The target is the phage ABA sandwich domain-containing protein from Rufibacter, possibly a single domain of it.

Target sequence: MMAFEFFLGGYGRSNFWVRLQDGYLHCAEGMGPYVEQEKTVSITDRPVWQNLVVFLENCRWKKKYVEMICDGTQWELNWQTPQQKLKSYGSNHYPADFDQFLILLNACLLEAGFTINQ

Starting nanobody (numbered sequentially, not by an antibody scheme): EVQLVESGGGLVEAGGSLRLSCVASGLTEDWKYEAWFRQVPGQEREFVSHIRILFGMPYYADSVKGRFTISRDNAKNAMYLQMNELKPDDTAVYYCAADTRSYVFFGNETSFDFWGQGTQVTVSS

Predicted complex (target, then binder):
Amino acid sequence: MMAFEFFLGGYGRSNFWVRLQDGYLHCAEGMGPYVEQEKTVSITDRPVWQNLVVFLENCRWKKKYVEMICDGTQWELNWQTPQQKLKSYGSNHYPADFDQFLILLNACLLEAGFTINQ
Amino acid sequence: EVQLVESGGGLVEAGGSLRLSCVASGLTEDWKYEAWFRQVPGQEREFVSHIRILFGMPYYADSVKGRFTISRDNAKNAMYLQMNELKPDDTAVYYCAADTRSYVFFGNETSFDFWGQGTQVTVSS
């Protein structure tokens, strides 16, 4: 019913993937096709997850945030509930509250020792 | 219905070049990755290269870096693999594959939902 996926990465840097599946956030970090670290954390009854959900429910991100400069950092967000569908992506350009999103997401990942860096 | 069709395989001498094509039809959602795998009979499929579709971000197996180049023409829904400096060890059936799940295990063929039928590449010494 609820879907959440987030990618942040780029050429020559660590890539980060996060996907909600069966009540867990599955997160991975790696270079290219090679996973260097994988972790899972439960979202069940977690206030940090509820904080991120509230942020996403109020999120007004445009579909696209792209500077015409190639390379650097790319990101993709997919958030879907019965009430809301948000697909947003960018290249070297970000919504004004992107840092707050990362803070909230990293709070969910903290107990696994996993941190996504911009 | 999703279909992936490879073409461009053939026989080539060592040091030569080939360009493989993969044309997709029936795509319905945000596809995340397209990839090339190869397989020698009796062996597991081996990852060759992938491209993350949205921004065309390529990645290569170590065995082909510097010799192969993956690219995509999004208007044609076509993916290409330019293979230069071919070696006899590159002989295999080459498959294109596509994945709608943006999860990480690209070297694992079970991560891809859709596959082409394959095209034979033979590199003679």
């Amino acid at each position: 019913m609820m879907a959440f996926e987030f990618f942040l990465g780029g050429y020559g840097r660590s890539n980060f993937w996060v996907r909600l599946q069966d009540g867990y956030l599955h997160c991975a970090e790696g270079m290219g096709p090679y996973v260097e670290q994988e972790k899972t954390v439960s979202i069940t009854d977690r206030p940090v997850w509820q904080n991120l959900v509230v942020f996403l429910e109020n999120c007004r991100w445009k579909k696209k945030y792209v500077e015409m400069i190639c390379d650097g950092t790319q990101w993709e967000l997919n958030w879907q509930t019965p009430q809301q569908k948000l697909k947003s992506y960018g290249s070297n350009h970000y919504p004004a509250d992107f840092d707050q999103f990362l803070i909230l997401l990293n709070a969910c990942l903290l107990e696994a020792g996993f941190t996504i860096n911009q | 219905e999703v279909q992936l069709v490879e073409s461009g395989g053939g026989l080539v001498e060592a040091g030569g070049s080939l360009r493989l094509s993969c044309v997709a039809s029936g795509l319905t959602e945000d596809w995340k990755y397209e990839a090339w795998f190869r397989q020698v009979p009796g062996q597991e499929r081996e990852f060759v290269s992938h491209i993350r579709i949205l921004f065309g971000m390529p990645y290569y197996a170590d065995s082909v870096k510097g010799r192969f180049t993956i690219s995509r023409d999004n208007a044609k829904n076509a993916m290409y693999l330019q293979m230069n400096e071919l070696k006899p060890d590159d002989t295999a059936v080459y498959y294109c594959a596509a994945d709608t799940r943006s999860y990480v295990f690209f070297g694992n063929e079970t991560s891809f939902d859709f596959w082409g039928q394959g095209t034979q590449v033979t590199v003679s010494s």

The structures and binding outcomes described here were all predicted by computation rather than measured.

## Mutant 1

Leu54Histidine is written here as Leu54His, and all mutations lie in the nanobody. This one replaced a CDR2 leucine that rested against the target's Glu76 and Tyr89. It was predicted to weaken binding relative to the starting design, which remained the current lead. The mutant could not be placed reliably, perhaps because a polar ring substituted poorly for leucine's nonpolar surface.

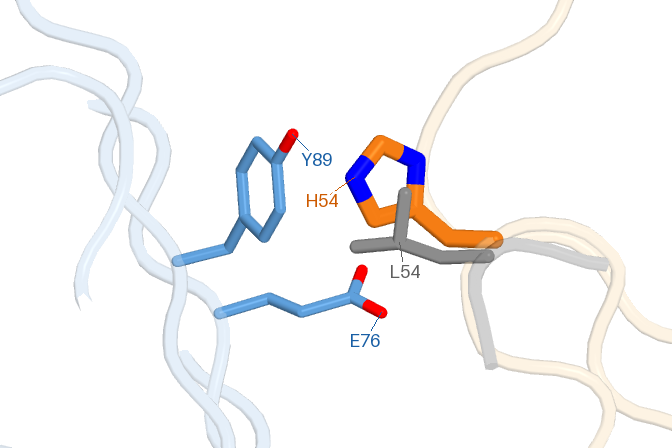
Leu54His beside target Glu76 and Tyr89, with the old side chain in gray, the new one in orange and target residues in blue, as in all close-ups. Only one of the repeated predictions is pictured each time, with dashes for its possible hydrogen bonds; the text follows the consensus of the predictions, so the two can differ.

## Mutant 2

Tyr59Ser shortened a CDR2 residue that lay against target Gly32 and Pro33. The modelled interaction got weaker, and no dependable pose emerged. Serine was probably too small to cover this loop, where proline offers a good stacking partner for an aromatic ring.

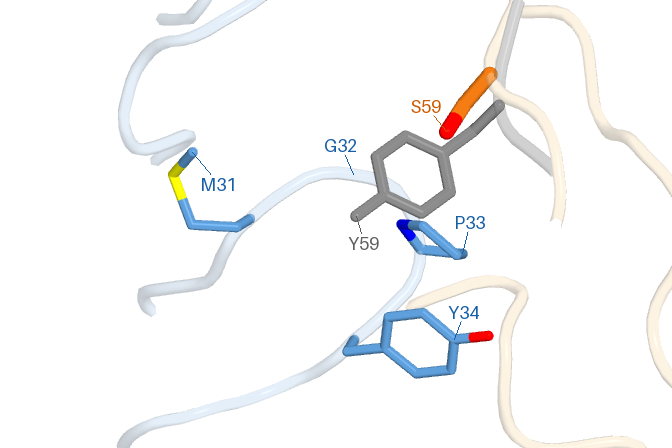
Tyr59Ser with target Met31, Gly32, Pro33 and Tyr34.

## Mutant 3

Arg52Ile and Phe105Asp were made together. In CDR2, Arg52 had touched target Phe7 and formed a salt bridge with Glu76; in CDR3, Phe105 had contacted target Val35 and Glu38. The mutant was less likely to bind, by the model, and its placement was uncertain. Losing the salt bridge or bringing a carboxylate near Glu38 could each have been responsible.

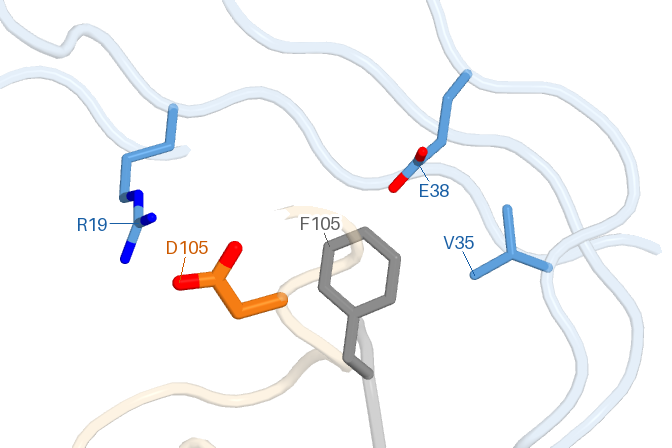
Phe105Asp, laid onto the earlier design's pose, with target Arg19, Val35 and Glu38.

## Mutant 4

Gly107Glu added a side chain at a CDR3 position that only grazed target Pro33. Predicted binding was essentially unchanged, and the mutation was not kept. The glutamate lay against Pro33 and Tyr34 and hydrogen-bonded to the latter. The cost of partly burying a charge may have offset these contacts.

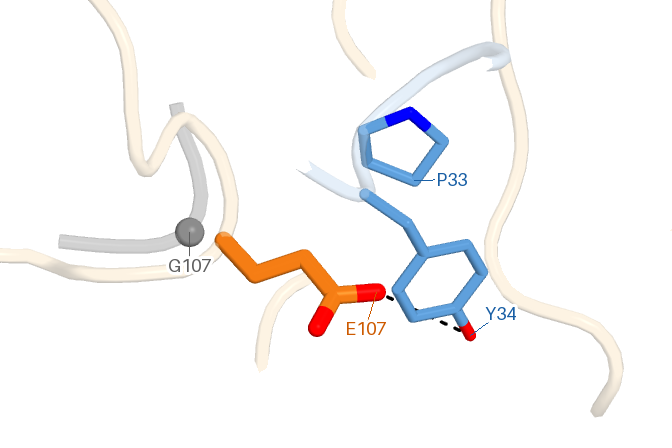
Gly107Glu with target Pro33 and Tyr34.

## Mutant 5

Ser102Lys replaced a CDR3 serine that hydrogen-bonded to target Glu5. It was predicted to weaken binding, and the model found no convincing arrangement. Although lysine could in principle pair with Glu5, its charged tip may have been hard to accommodate near the target's aromatic residues.

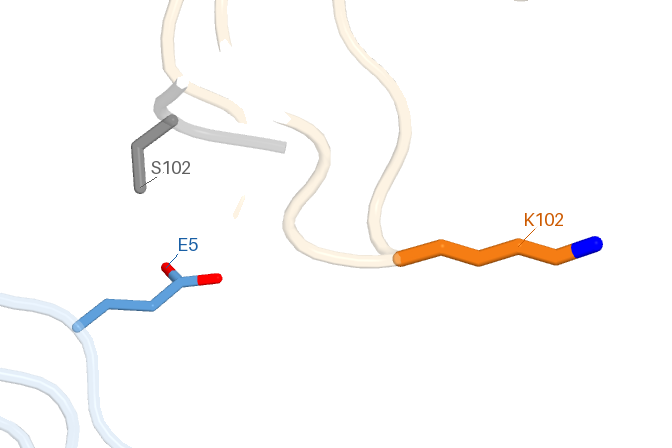
Ser102Lys, laid onto the earlier design's pose, with target Glu5.

## Mutant 6

Tyr33Phe removed the hydroxyl from a CDR1 residue that hydrogen-bonded to target Trp17. By the model, binding became less likely, with no well-defined pose. Because the ring was retained, the hydroxyl appeared to matter in the starting interface.

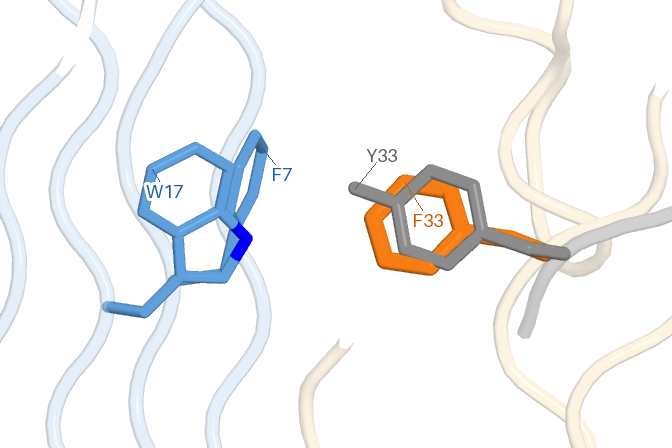
Tyr33Phe with target Phe7 and Trp17.

## Mutant 7

Leu54Ala trimmed the CDR2 leucine that touched target Glu76 and Tyr89. The modelled interaction weakened, and the complex could not be predicted with confidence. Together with the histidine result, this suggested that the position needed both bulk and nonpolar character.

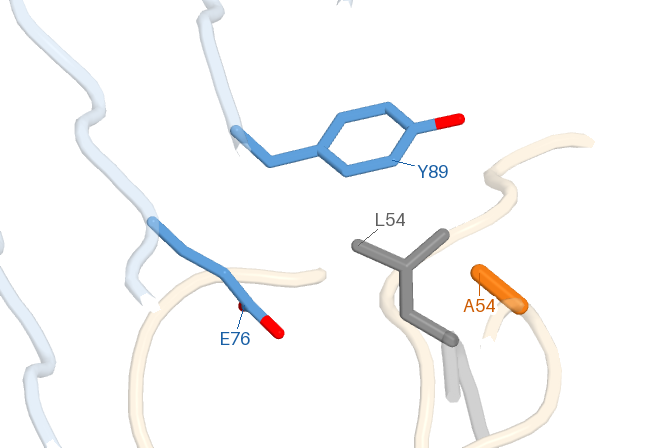
Leu54Ala with target Glu76 and Tyr89.

## Mutant 8

Phe106Thr exchanged a CDR3 ring that contacted target Trp17, Gly32 and Pro33 for a small, branched side chain. The mutation was predicted to strengthen binding, and this mutant became the current lead. The ring's contacts gave way to a hydrogen bond between the backbones of Thr106 and target Pro33. Removing bulk may have let the two loops meet more closely.

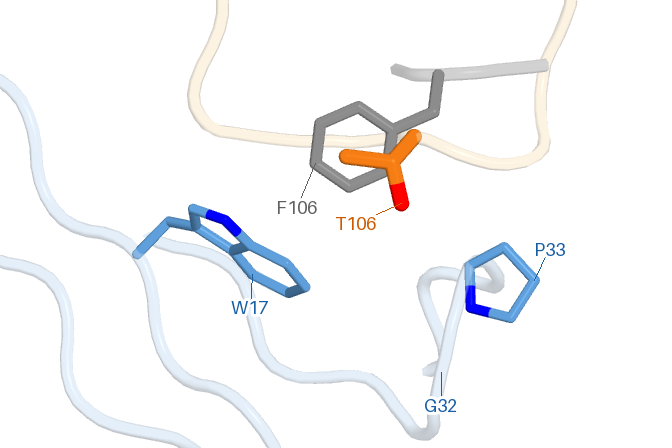
Phe106Thr with target Trp17, Gly32 and Pro33.

## Mutant 9

Phe55Tyr added a hydroxyl to a CDR2 ring nestled among target Val66, Gln74, Tyr89, Gly90 and Ser91. The mutant was much less likely to bind than the current lead, by the model, and had no reliable pose. The site probably fitted phenylalanine closely, leaving the hydroxyl without room or a hydrogen-bonding partner.

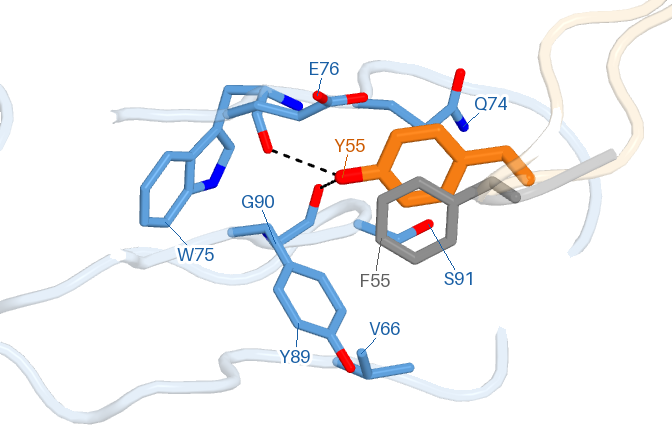
Phe55Tyr with target Val66, Gln74, Trp75, Glu76, Tyr89, Gly90 and Ser91.

## Mutant 10

Pro58Lys in CDR2 was combined with Ser102Leu in CDR3. In the current lead, Pro58 only brushed target Tyr11, and Ser102 no longer held a consistent contact. The modelled interaction got much stronger, and both mutations were carried forward.

The nanobody shifted on the target. Lys58 made a backbone hydrogen bond to Tyr11, while Leu102 made one to Glu5 and sat against Glu5, Phe6, Phe7 and Glu76. The nanobody's Met57 and Tyr59 also reached Tyr11, and Arg52 hydrogen-bonded to target Gln74; Leu54 lost contact with Glu76, and Met57 with Phe7. Leucine plausibly suited this partly aromatic patch better than serine or lysine, and replacing proline freed a backbone amide. The two contributions could not be separated.

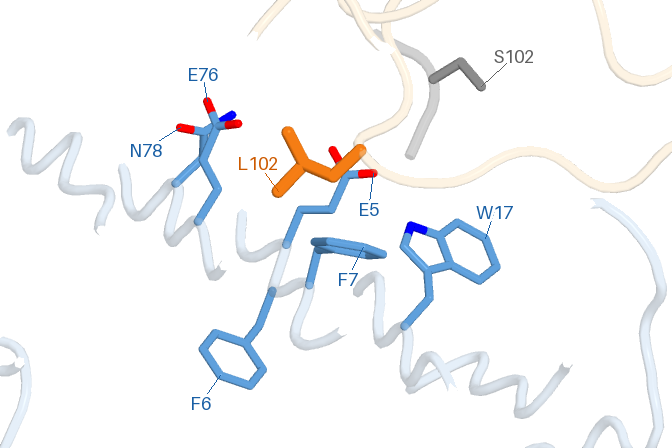
Ser102Leu, with the old binder laid onto the new pose, beside target Glu5, Phe6, Phe7, Trp17, Glu76 and Asn78.

## Mutant 11

Thr106Asn altered the CDR3 residue whose backbone bonded to that of target Pro33. It was predicted to weaken binding greatly. Asparagine instead touched target Tyr34 and hydrogen-bonded to the Val35 backbone. The nanobody's Tyr33 regained its bond to Trp17, but Arg52, Arg101 and Tyr103 lost their links to target Gln74, Trp17 and Phe7, respectively. Threonine's compact, branched shape may have held the loop in a way that neither asparagine nor phenylalanine could.

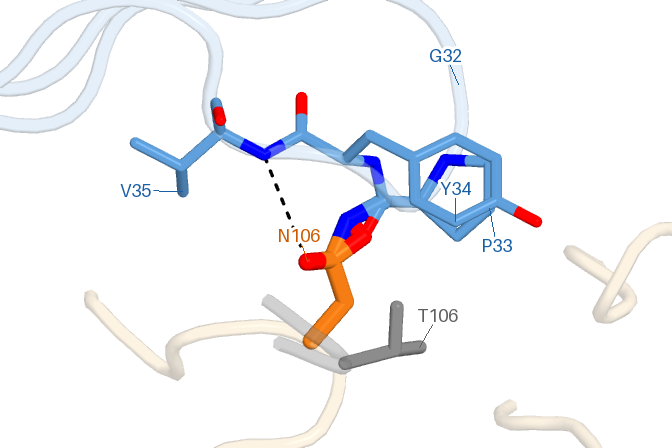
Thr106Asn with target Gly32, Pro33, Tyr34 and Val35.

## Mutant 12

Tyr103Asn replaced a CDR3 ring that contacted target Phe7, Asn15 and Trp17 and hydrogen-bonded to Asn15 and the Gly32 backbone. This mutant was more likely to bind, by the model, and became the current lead.

Asn103 touched only Trp17. Elsewhere, the nanobody's Val104, Lys32 and Met57 gained packing against target Phe7, Glu76 and Gln74, respectively, while His50 left Pro33 and Tyr59 left Tyr11. The contacts at position 103 did not explain the gain, although a smaller residue may have let its neighbors settle.

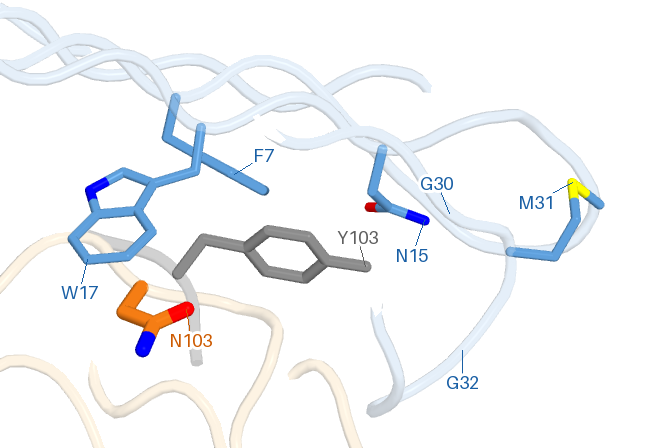
Tyr103Asn with target Phe7, Asn15, Trp17, Gly30, Met31 and Gly32.

## Mutant 13

Phe105Asp was now tested alone. By this stage, the CDR3 ring lay against target Asn15, Phe16, Trp17, Ala28, Glu29, Gly30, Pro33, Tyr34 and Val35. The modelled interaction became far weaker.

Aspartate kept only the Val35 contact, and the nanobody's Arg101 and Asn103 both left Trp17. New contacts from His50, Leu102 and Val104 to target Pro33, Trp17 and Phe16, respectively, did not compensate. A short, charged side chain was probably unable to fill this largely nonpolar site.

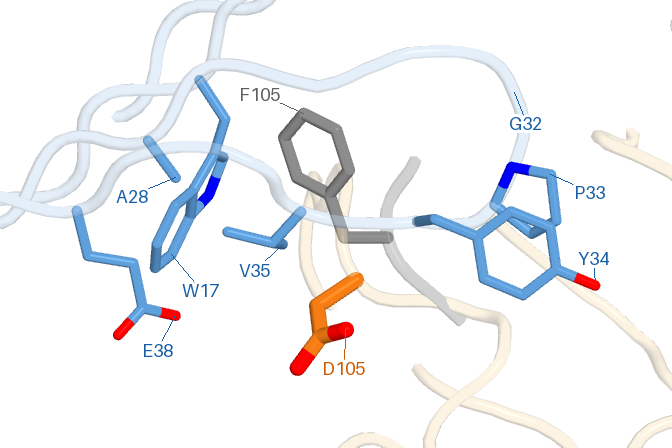
Phe105Asp with target Trp17, Ala28, Gly32, Pro33, Tyr34, Val35 and Glu38.

## Mutant 14

Tyr33Gly in CDR1 was paired with Arg52Glu in CDR2. Tyr33 now made only glancing contact with target Phe7, whereas Arg52 lay against Phe7, hydrogen-bonded to Gln74 and formed a salt bridge with Glu76. The pair was predicted to weaken binding sharply, and no trustworthy pose was found. Repulsion between Glu52 and target Glu76 was a likely cause, but glycine could also have loosened CDR1.

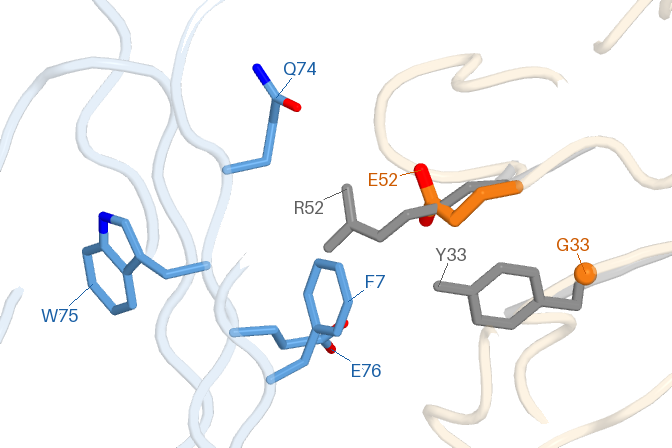
Arg52Glu and Tyr33Gly with target Phe7, Gln74, Trp75 and Glu76.

## Mutant 15

Thr106Pro and Gly107Leu changed adjacent CDR3 residues, both of which made backbone hydrogen bonds with the main chain of target Pro33. Binding was far less likely, by the model.

Both bonds disappeared: Pro106 had no lasting contact, and Leu107 simply rested on Pro33. The nanobody's Arg101 moved from target Trp17 to Arg19, Lys32 lost its packing on Glu76, and Arg52 lost its bond to Gln74. Proline lacks an amide hydrogen and leucine is less flexible than glycine, so either could have disrupted the backbone pairing.

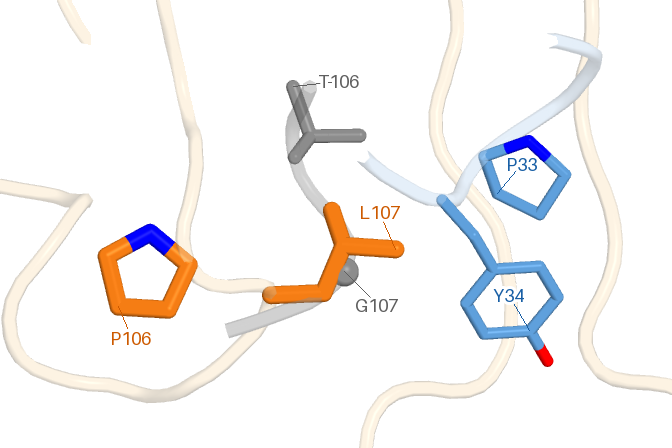
Gly107Leu and Thr106Pro with target Pro33 and Tyr34.

## Mutant 16

Arg101Tyr and Leu102Val were introduced together in CDR3. Arg101 had lain against target Trp17; Leu102 had made a backbone hydrogen bond to Glu5 and contacted Glu5, Phe6, Phe7 and Glu76. The modelled interaction got much weaker, and the nanobody's position was unresolved. Valine may have lacked leucine's reach, or tyrosine may have fitted poorly beside Trp17.

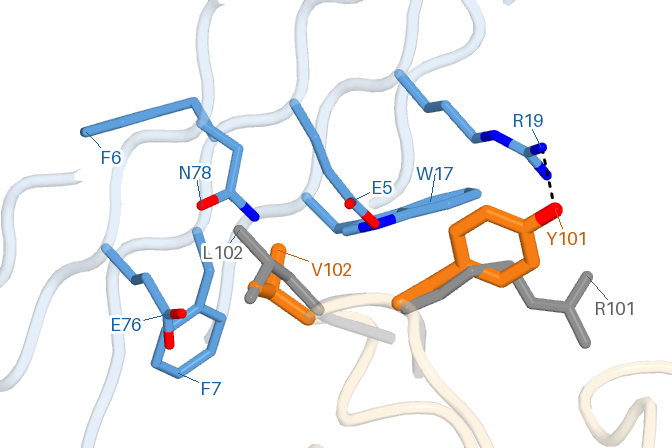
Leu102Val and Arg101Tyr with target Glu5, Phe6, Phe7, Trp17, Arg19, Glu76 and Asn78.

## Final design and target preferences

The best design was mutant 12, carrying Pro58Lys, Ser102Leu, Tyr103Asn and Phe106Thr. It had a confidently modelled interface and was predicted to bind much more strongly than the starting nanobody.

Final sequence: EVQLVESGGGLVEAGGSLRLSCVASGLTEDWKYEAWFRQVPGQEREFVSHIRILFGMKYYADSVKGRFTISRDNAKNAMYLQMNELKPDDTAVYYCAADTRLNVFTGNETSFDFWGQGTQVTVSS

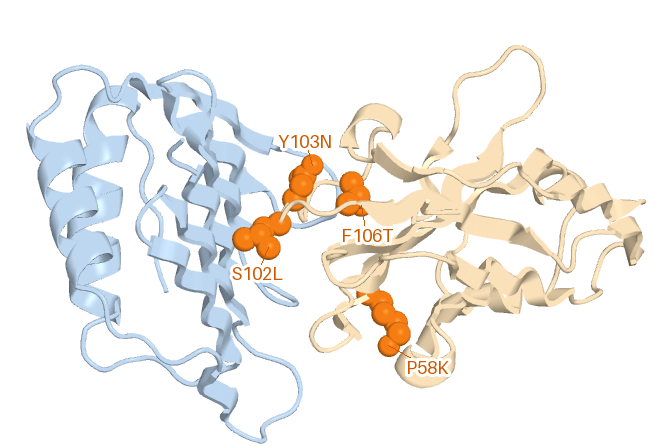
The final complex, with the target in pale blue, the nanobody in pale orange and side chains that differ from the start as orange spheres.

The predictions favored nonpolar side chains on the target's strands: phenylalanine at nanobody position 105 beside target Trp17 and Ala28, phenylalanine at 55 among Val66, Gln74 and Tyr89, and leucine at 54 against Tyr89. The target's Pro33 loop was best met by tyrosine at 59, threonine at 106 and backbone hydrogen bonds from 106 and 107. Asparagine was preferred to tyrosine at 103.

With less certainty, because the evidence came from paired mutations, they favored leucine at 102 against target Phe6 and Phe7, a non-proline residue such as lysine at 58 near Tyr11, and arginine at 52. That arginine and the nanobody's Lys32 both formed salt bridges with target Glu76.

The predictions argued against a hydroxyl at 55, small or polar replacements at 54, serine at 59, lysine at 102, aspartate at 105, asparagine at 106 and, at least in the starting interface, removal of the Tyr33 hydroxyl. Charge reversal at 52 and proline at 106 were also suspect. Extra side-chain contacts alone were no guide, since smaller residues at 103 and 106 improved predicted binding.